How does a nanobody grip a surface where oily side chains lie right beside charged ones? Covering nonpolar groups is favorable, but taking water away from a charge is costly unless a partner replaces it. That is the problem posed by a largely helical, acid-rich site on our target, a plasmid stabilization system protein from an unclassified Flavobacterium. Every structure and binding outcome we discuss is computed, not measured.

Here is the target: MVPKEIVWSTLSEIQFKTILEFYYYRNGNANYSMKFLSEVEDLLETLSKTPFIGRLTSNKFTRVIPVKKYLIFYEIRENTIEIVAFWDNRQDSEKRKVR

And here is the starting nanobody: EVQLQASGGGLVQAGGSLRLSCAASGRTSSIYAMAWFRQAPGKEREFVTAIRKNGTITSYTDSVKGRFTISRDNAKNTVYLEMNSLKPEDTAVYYCATSESRLGIVSYLPDFWSYWGQGTQVTVSS

Co-folded model of the target and the binder:
Amino acid sequence: MVPKEIVWSTLSEIQFKTILEFYYYRNGNANYSMKFLSEVEDLLETLSKTPFIGRLTSNKFTRVIPVKKYLIFYEIRENTIEIVAFWDNRQDSEKRKVR
Amino acid sequence: EVQLQASGGGLVQAGGSLRLSCAASGRTSSIYAMAWFRQAPGKEREFVTAIRKNGTITSYTDSVKGRFTISRDNAKNTVYLEMNSLKPEDTAVYYCATSESRLGIVSYLPDFWSYWGQGTQVTVSS
Repeated sequence: MVPKEIVWSTLSEIQFKTILEFYYYRNGNANYSMKFLSEVEDLLETLSKTPFIGRLTSNKFTRVIPVKKYLIFYEIRENTIEIVAFWDNRQDSEKRKVR
Repeated sequence: EVQLQASGGGLVQAGGSLRLSCAASGRTSSIYAMAWFRQAPGKEREFVTAIRKNGTITSYTDSVKGRFTISRDNAKNTVYLEMNSLKPEDTAVYYCATSESRLGIVSYLPDFWSYWGQGTQVTVSS
């Protein structure tokens, strides 16, 4: 009932910032990066209120939800949702700890 | 809208100290992070440091580590930059900026910052 706080692991924060900066340098402006940031913000606000909407992965603990071509891996805690990875869907799945 | 007023700049000798302030007014509830940038003559605006609403400090740019400290007074919607052991290369206009990103993700790139103050001049003589 109470919205859970979103917490980023060090890895997932680096992954997300790298994606935003990649689009910034590729495009020569921040337009797409800021749009994508807003989409992620909206998705995570929904997730804070409805934590179980993501698919449960094979480890039975980590959940995944897509945004554009990326996957957000997260874990539900007592009062928080921890974002544990922010992964490009096209990357080799064997590099991820969960599927 | 958010309005930012930076103050506390001035002329100081090398080795000296200054404390900058940036007070935010307007729709301050939308502020999730505040930063200091600086711009030396003929150079691009560069990131110095930032602090999130929850008090978490990002990294400092390498040239100021150990000399500058950012802090925040949430009740006053004000951030401070305590600058010690100042060097002539610290001479610049110092700008404060805000982010409305609810994620608190902070970037060294100026384009990710929403509102900007007019800046305060810091001049460090040798």

Numbering runs sequentially along each chain, not by an antibody scheme. The mutations are all in the nanobody, in its CDR3 loop unless I say otherwise, and the contact partners I name are the target's. Each round builds on the best design so far, and only improvements carry forward.

## Round 1

We begin with S101T+V106I. S101 hydrogen-bonds to the target's E41, and V106 makes a backbone hydrogen bond with K17. Predicted affinity is about the same. T101 now rests against L37, perhaps an even trade, while I106 keeps the backbone bond.

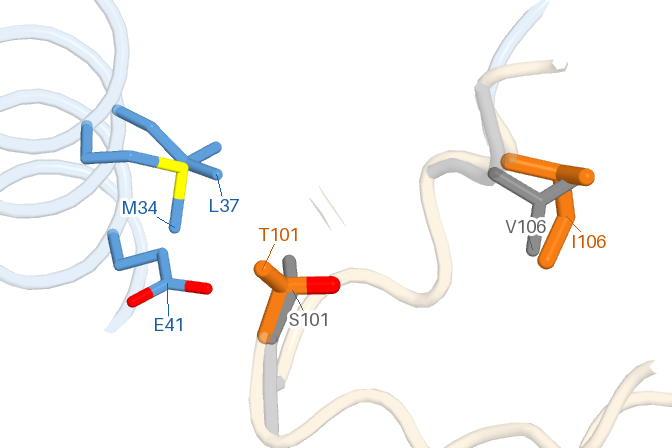
S101T+V106I near target M34, L37 and E41, with old side chains gray, new ones orange and target residues blue. The close-ups each come from a single predicted structure, whose polar contacts are dashed; the discussion ignores those that don't recur across predictions.

## Round 2

Next is Y108D+L109I. Y108 lies against the target's E21 and hydrogen-bonds to Y25, while L109 covers E21, Y24 and Y25. The pair is predicted to improve binding, and both mutations carry forward.

I109 covers the same patch, and the nanobody's D111 gains a hydrogen bond to Y24. That bond may help, but D108 sits near the like charge of E21, so the contacts explain the gain only partly.

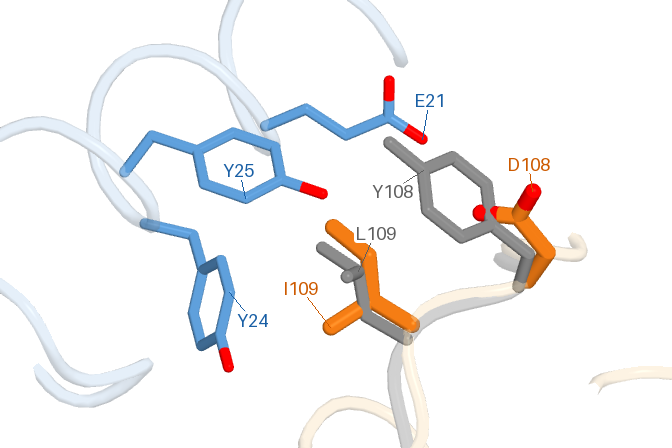
Y108D+L109I beside target E21, Y24 and Y25.

## Round 3

I109R+D111M replaces that new isoleucine and the aspartate bonded to the target's Y24. Predicted affinity is far lower, and no reliable binding geometry emerges. Arginine may suit the aromatic patch poorly, or the aspartate's bond may be missed.

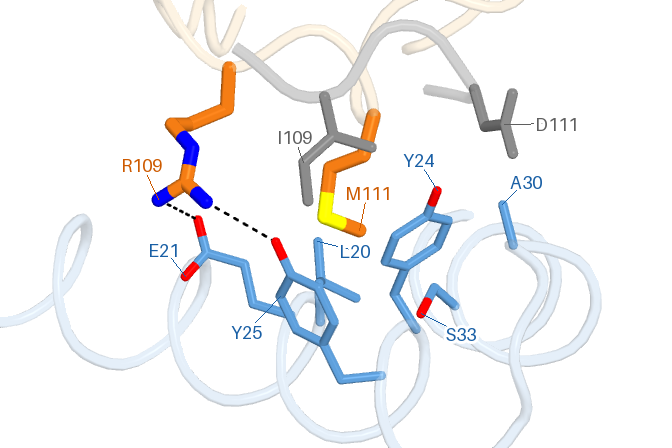
I109R+D111M around target E21, Y24, Y25 and A30.

## Round 4

Now consider I105M+S107K+F112N. I105 touches the target's W8, E13, F16 and K17, and S107 hydrogen-bonds to E21. F112 spreads across L20, E21, Y24, A30, S33 and M34. This variant is predicted to bind much worse and cannot be placed with confidence. A small amide probably substitutes badly for that broad ring, though the other mutations may contribute.

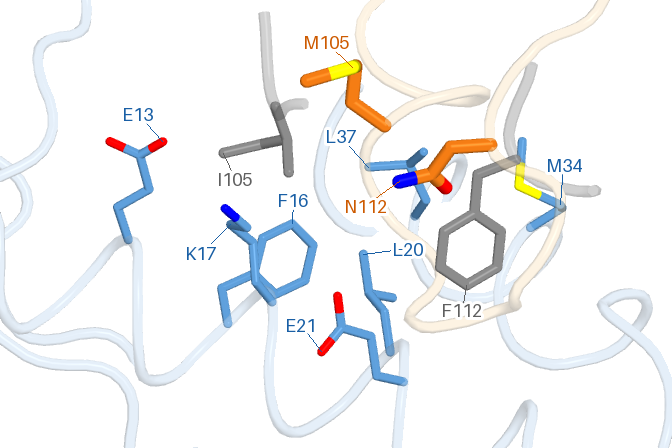
I105M+F112N overlaid on the earlier pose, near target F16, K17, L20 and M34.

## Round 5

In E100L+R102Y+F112G, the ring changes along with E100, which grazes the target's E41, and R102, which has a backbone bond to E41 and salt bridges to E41, D42 and E45. The combination is predicted to impair binding, leaving the pose uncertain. Losing both the ring and a positive charge facing acids is a plausible cause.

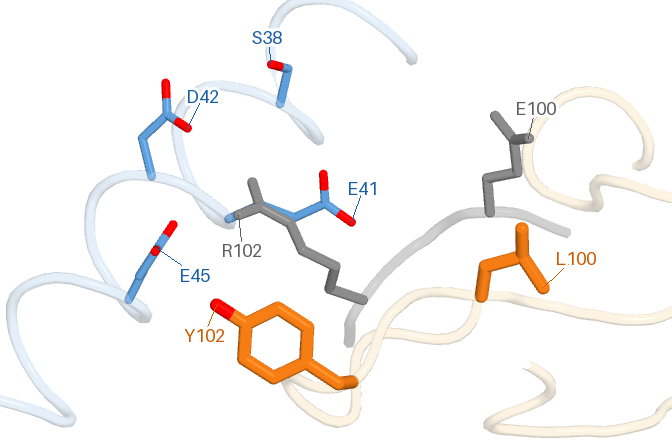
E100L+R102Y beside target E41, D42 and E45.

## Round 6

S101A+I105G shortens the serine bonded to the target's E41 and the isoleucine against W8, E13, F16 and K17. Predicted affinity is lower.

A101 meets L37, but G105 only brushes E13 and K17. The nanobody's R102 loses its bridge to D42, and D111 trades its Y24 bond for contact with A30. Glycine likely leaves a gap and loosens the loop.

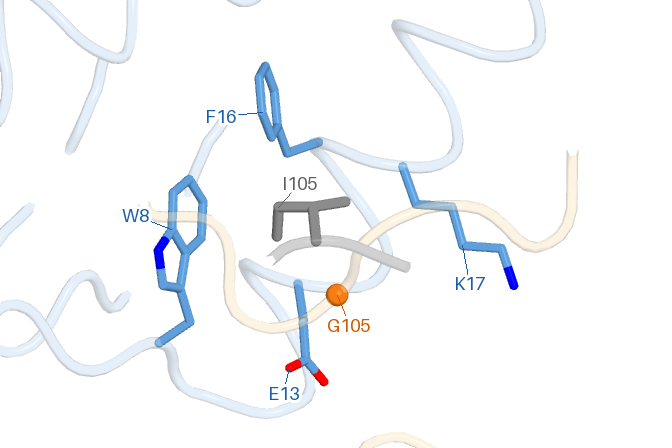
I105G facing target W8, E13, F16 and K17.

## Round 7

I109G+F112R changes the side chain on the target's Y24 and Y25 and the ring spanning L20 to M34. The result is predicted to bind far worse, with no dependable pose. Presumably it costs too much to uncover the tyrosines while bringing a charge onto largely nonpolar surface.

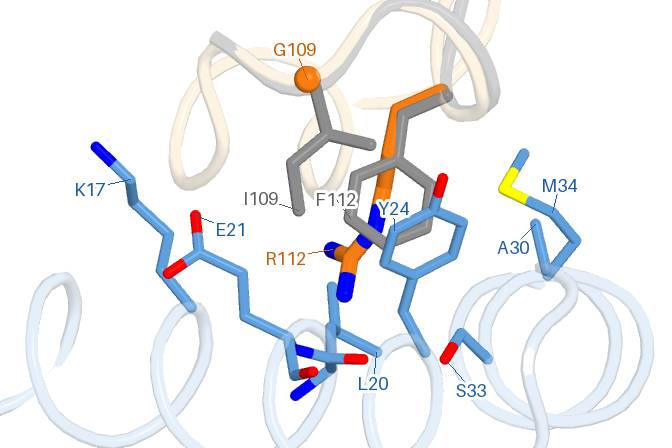
I109G+F112R superimposed on the earlier pose, with target L20, E21, Y24 and M34.

## Round 8

R102K+I109L exchanges the arginine bridging the target's acids and the isoleucine on its tyrosines. Predicted affinity is essentially unchanged, so neither mutation is kept. L109 touches the same residues, and K102 retains only the backbone bond to E41. Those salt bridges therefore seem dispensable, at least while the positive charge stays.

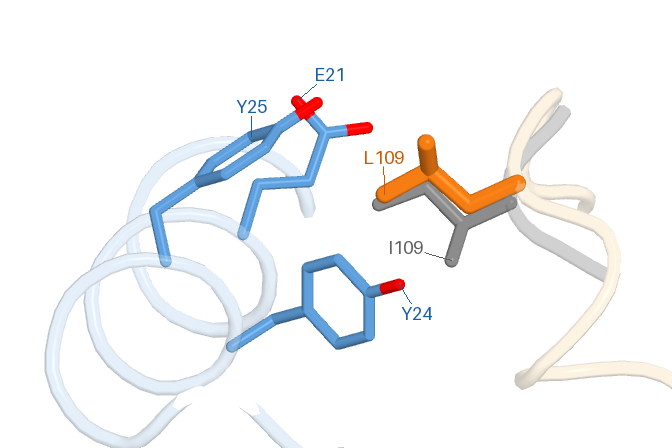
I109L against target E21, Y24 and Y25.

## Round 9

R52G+I109G reaches into CDR2, where R52 forms a salt bridge with the target's E13, and again alters the contact with E21, Y24 and Y25. It is predicted to impair binding severely, and the placement is unreliable. Glycine can supply neither charge pairing nor side-chain packing, and either loss could matter.

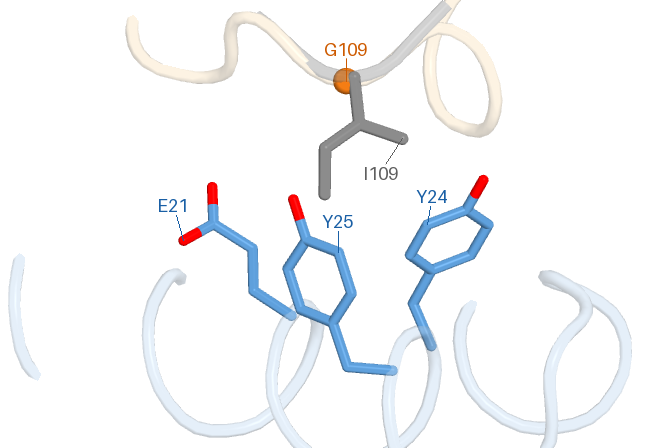
I109G laid over the earlier pose, beside target E21, Y24 and Y25.

## Round 10

Take R102E+F112W, at the arginine facing the target's E41, D42 and E45 and the ring over L20 and M34. Predicted affinity is much lower, with no convincing complex. Glutamate is probably repelled by the acids, and tryptophan may be too bulky.

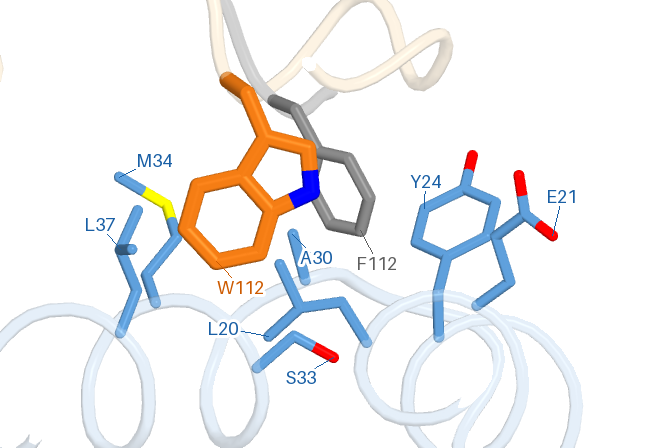
F112W among target L20, Y24, S33 and M34.

## Round 11

L103F+I109F brings in aromatic rings. L103 sits against the target's F16, L37, E41 and L44, and I109 against the tyrosine patch. This design is predicted to bind worse.

F103 leaves F16 and L37 and reaches I6 and E45, while F109 keeps the same partners. The nanobody's D108 gains a salt bridge to K17, but D111 loses Y24 and I105 trades E13 for L37. The added bulk seems to displace neighboring contacts.

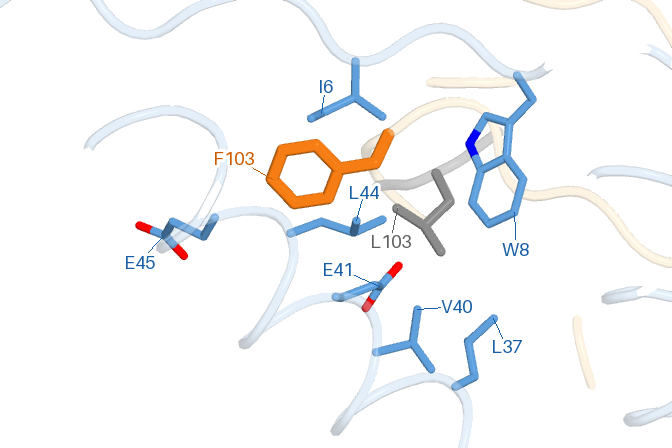
L103F near target I6, L37, E41, L44 and E45.

## Round 12

R102P+V106L+F112V alters the residues with backbone bonds to the target's E41 and K17, plus the ring over L20 and M34. Predicted affinity is far lower, and the geometry is unresolved. Proline removes a charge and constrains the backbone, while valine probably covers too little.

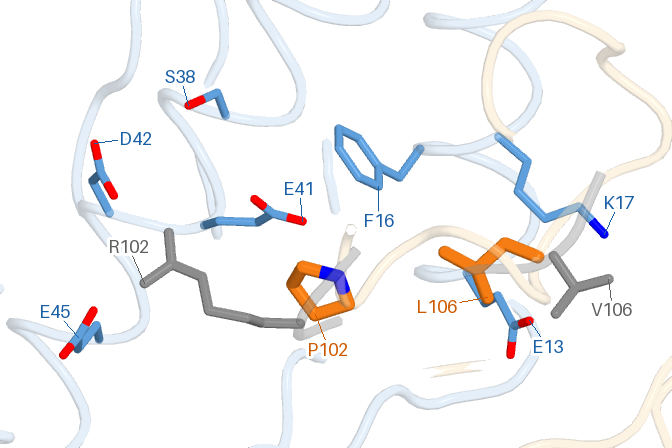
R102P+V106L mapped onto the earlier pose, with target K17, E41, D42 and E45.

## Round 13

D108F+F112T replaces the aspartate near the target's E21 and the ring on L20, Y24 and their neighbors. Together they are predicted to impair binding. The nanobody docks differently, with F108 on L20, E21 and Y24, and T112 on M34 and L37. The new ring takes over part of the old ring's surface, apparently without making up for it.

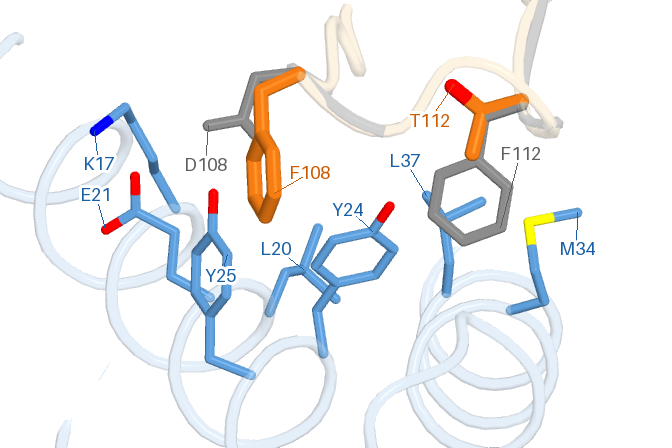
D108F+F112T near target L20, Y24, M34 and L37, with the old binder laid onto the new pose.

## Round 14

I105T+V106I+S107L changes a stretch that touches the target's W8 and F16 and hydrogen-bonds to K17 and E21. It is predicted to bind worse, with no trustworthy pose. Threonine offers less nonpolar surface and leucine lacks serine's hydroxyl, either of which could be responsible.

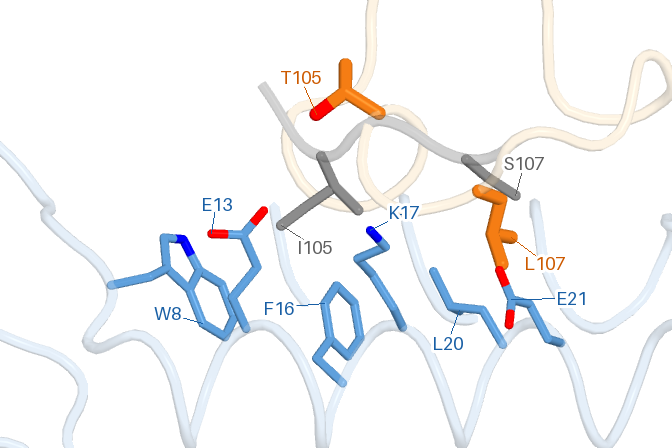
I105T+S107L overlaid on the earlier pose, near target W8, F16, K17 and E21.

## Round 15

L103E+I109N+D111A replaces the leucine by the target's F16, L37 and E41, along with the isoleucine and aspartate on Y24. Predicted affinity is lower.

E103 touches L44 and E41, with a backbone bond to the latter, while N109 and A111 touch only Y24. The nanobody's R52 now lies near K17. Neighboring like charges and thinner packing may both hurt.

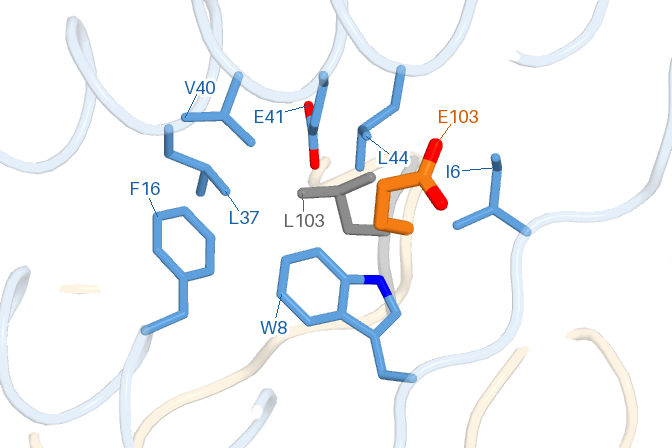
L103E among target F16, L37, E41 and L44.

## Round 16

D108R+F112S reverses the charge next to the target's E21 and replaces the ring on L20 and M34. The variant is predicted to bind much worse, and its position is uncertain. Arginine ought to complement E21, so I suspect the missing ring, although the pair cannot settle that.

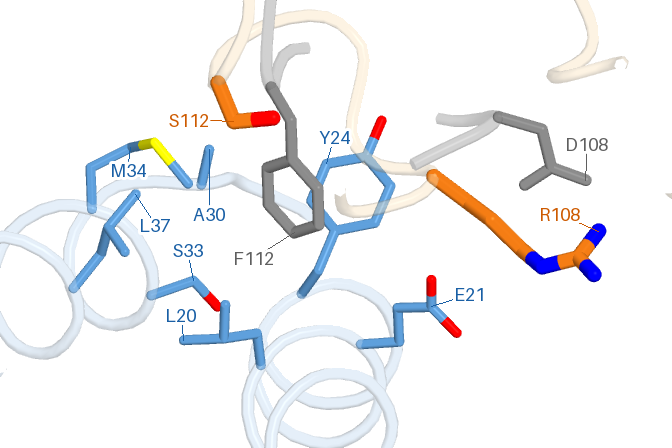
D108R+F112S beside target L20, E21, Y24 and M34.

## Round 17

S101A+R102K changes the serine bonded to the target's E41 and the arginine bridging E41, D42 and E45. Predicted affinity is higher, making this the best design so far.

A101 rests on L37, and K102 keeps just the backbone bond to E41. Lysine was part of a neutral pair in round 8, so alanine against leucine may be the benefit, perhaps masked by I105G in round 6. Neither mutation is tested alone, however.

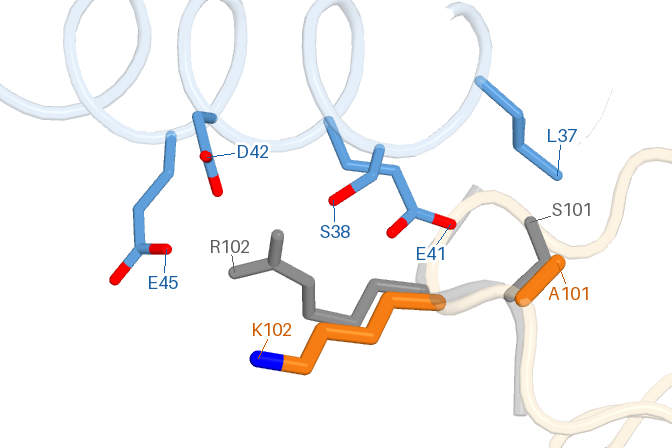
S101A+R102K facing target L37, E41, D42 and E45.

## Round 18

In N54D+A101T+L103N, the CDR2 residue N54 has no consistent target contact. A101 touches the target's L37, and L103 touches F16, E41 and L44. The combination is predicted to improve binding greatly, and it carries forward.

T101 makes a backbone hydrogen bond with W8, and N103 lies against L37 and E41, hydrogen-bonding to the latter. The nanobody's Y32, in CDR1, gains packing and a hydrogen bond with E13. Meanwhile K102 loses its backbone bond, I105 leaves W8 and E13, and E100 sits near the like charge of E41.

Unlike leucine, phenylalanine or charged glutamate, asparagine can donate a side-chain hydrogen bond to an acid. That may favor this rearrangement, but we cannot credit any single mutation.

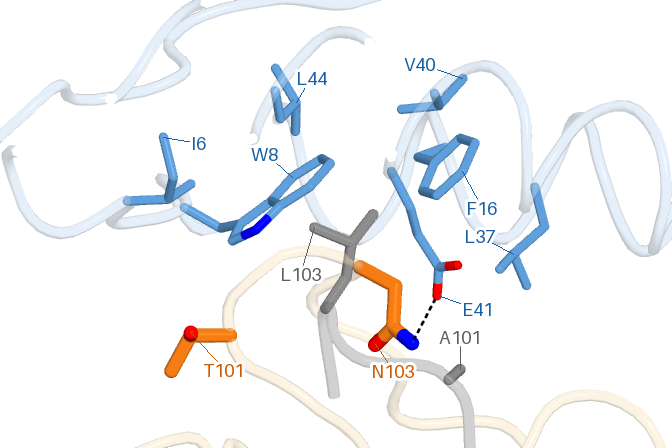
A101T+L103N near target W8, F16, L37 and E41.

## What the predictions favor

Round 18 gives the best design overall. It carries N54D+S101T+R102K+L103N+Y108D+L109I, has a confidently modelled interface, and is predicted to bind far better than the start.

Here is its sequence: EVQLQASGGGLVQAGGSLRLSCAASGRTSSIYAMAWFRQAPGKEREFVTAIRKDGTITSYTDSVKGRFTISRDNAKNTVYLEMNSLKPEDTAVYYCATSETKNGIVSDIPDFWSYWGQGTQVTVSS

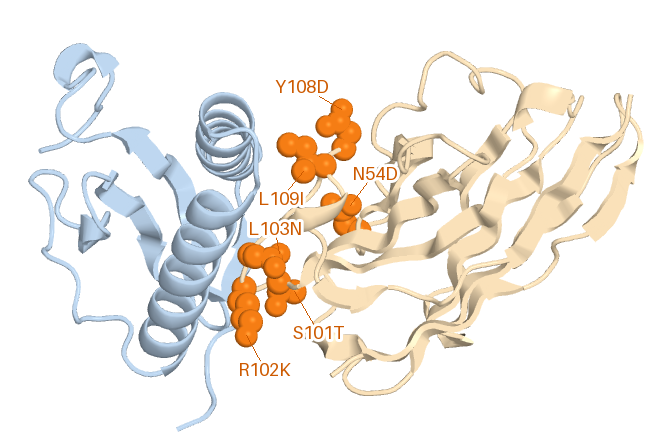
The final complex, with the target pale blue, the nanobody pale orange and side chains that differ from the start as orange spheres.

So what does this target want? Because the mutations come in groups, each lesson is an inference. The predictions favor phenylalanine at nanobody position 112, over the target's L20, Y24 and M34, with isoleucine or leucine at 109 on the tyrosines and isoleucine at 105. Every variant that replaces F112 is predicted to bind worse.

Around that nonpolar core, they favor polar partners for the target's acids: the nanobody's Y32 and R52 for E13, S107 for E21, and N103 for E41. They also favor a small residue at 101 and a positive one at 102, even without salt bridges. They disfavor glycine at the packing positions, extra rings at 103 and 109, and acids at 102 or 103. Yet the nanobody's E100 and D108 remain beside target acids, so a nearby like charge need not rule out good predicted binding.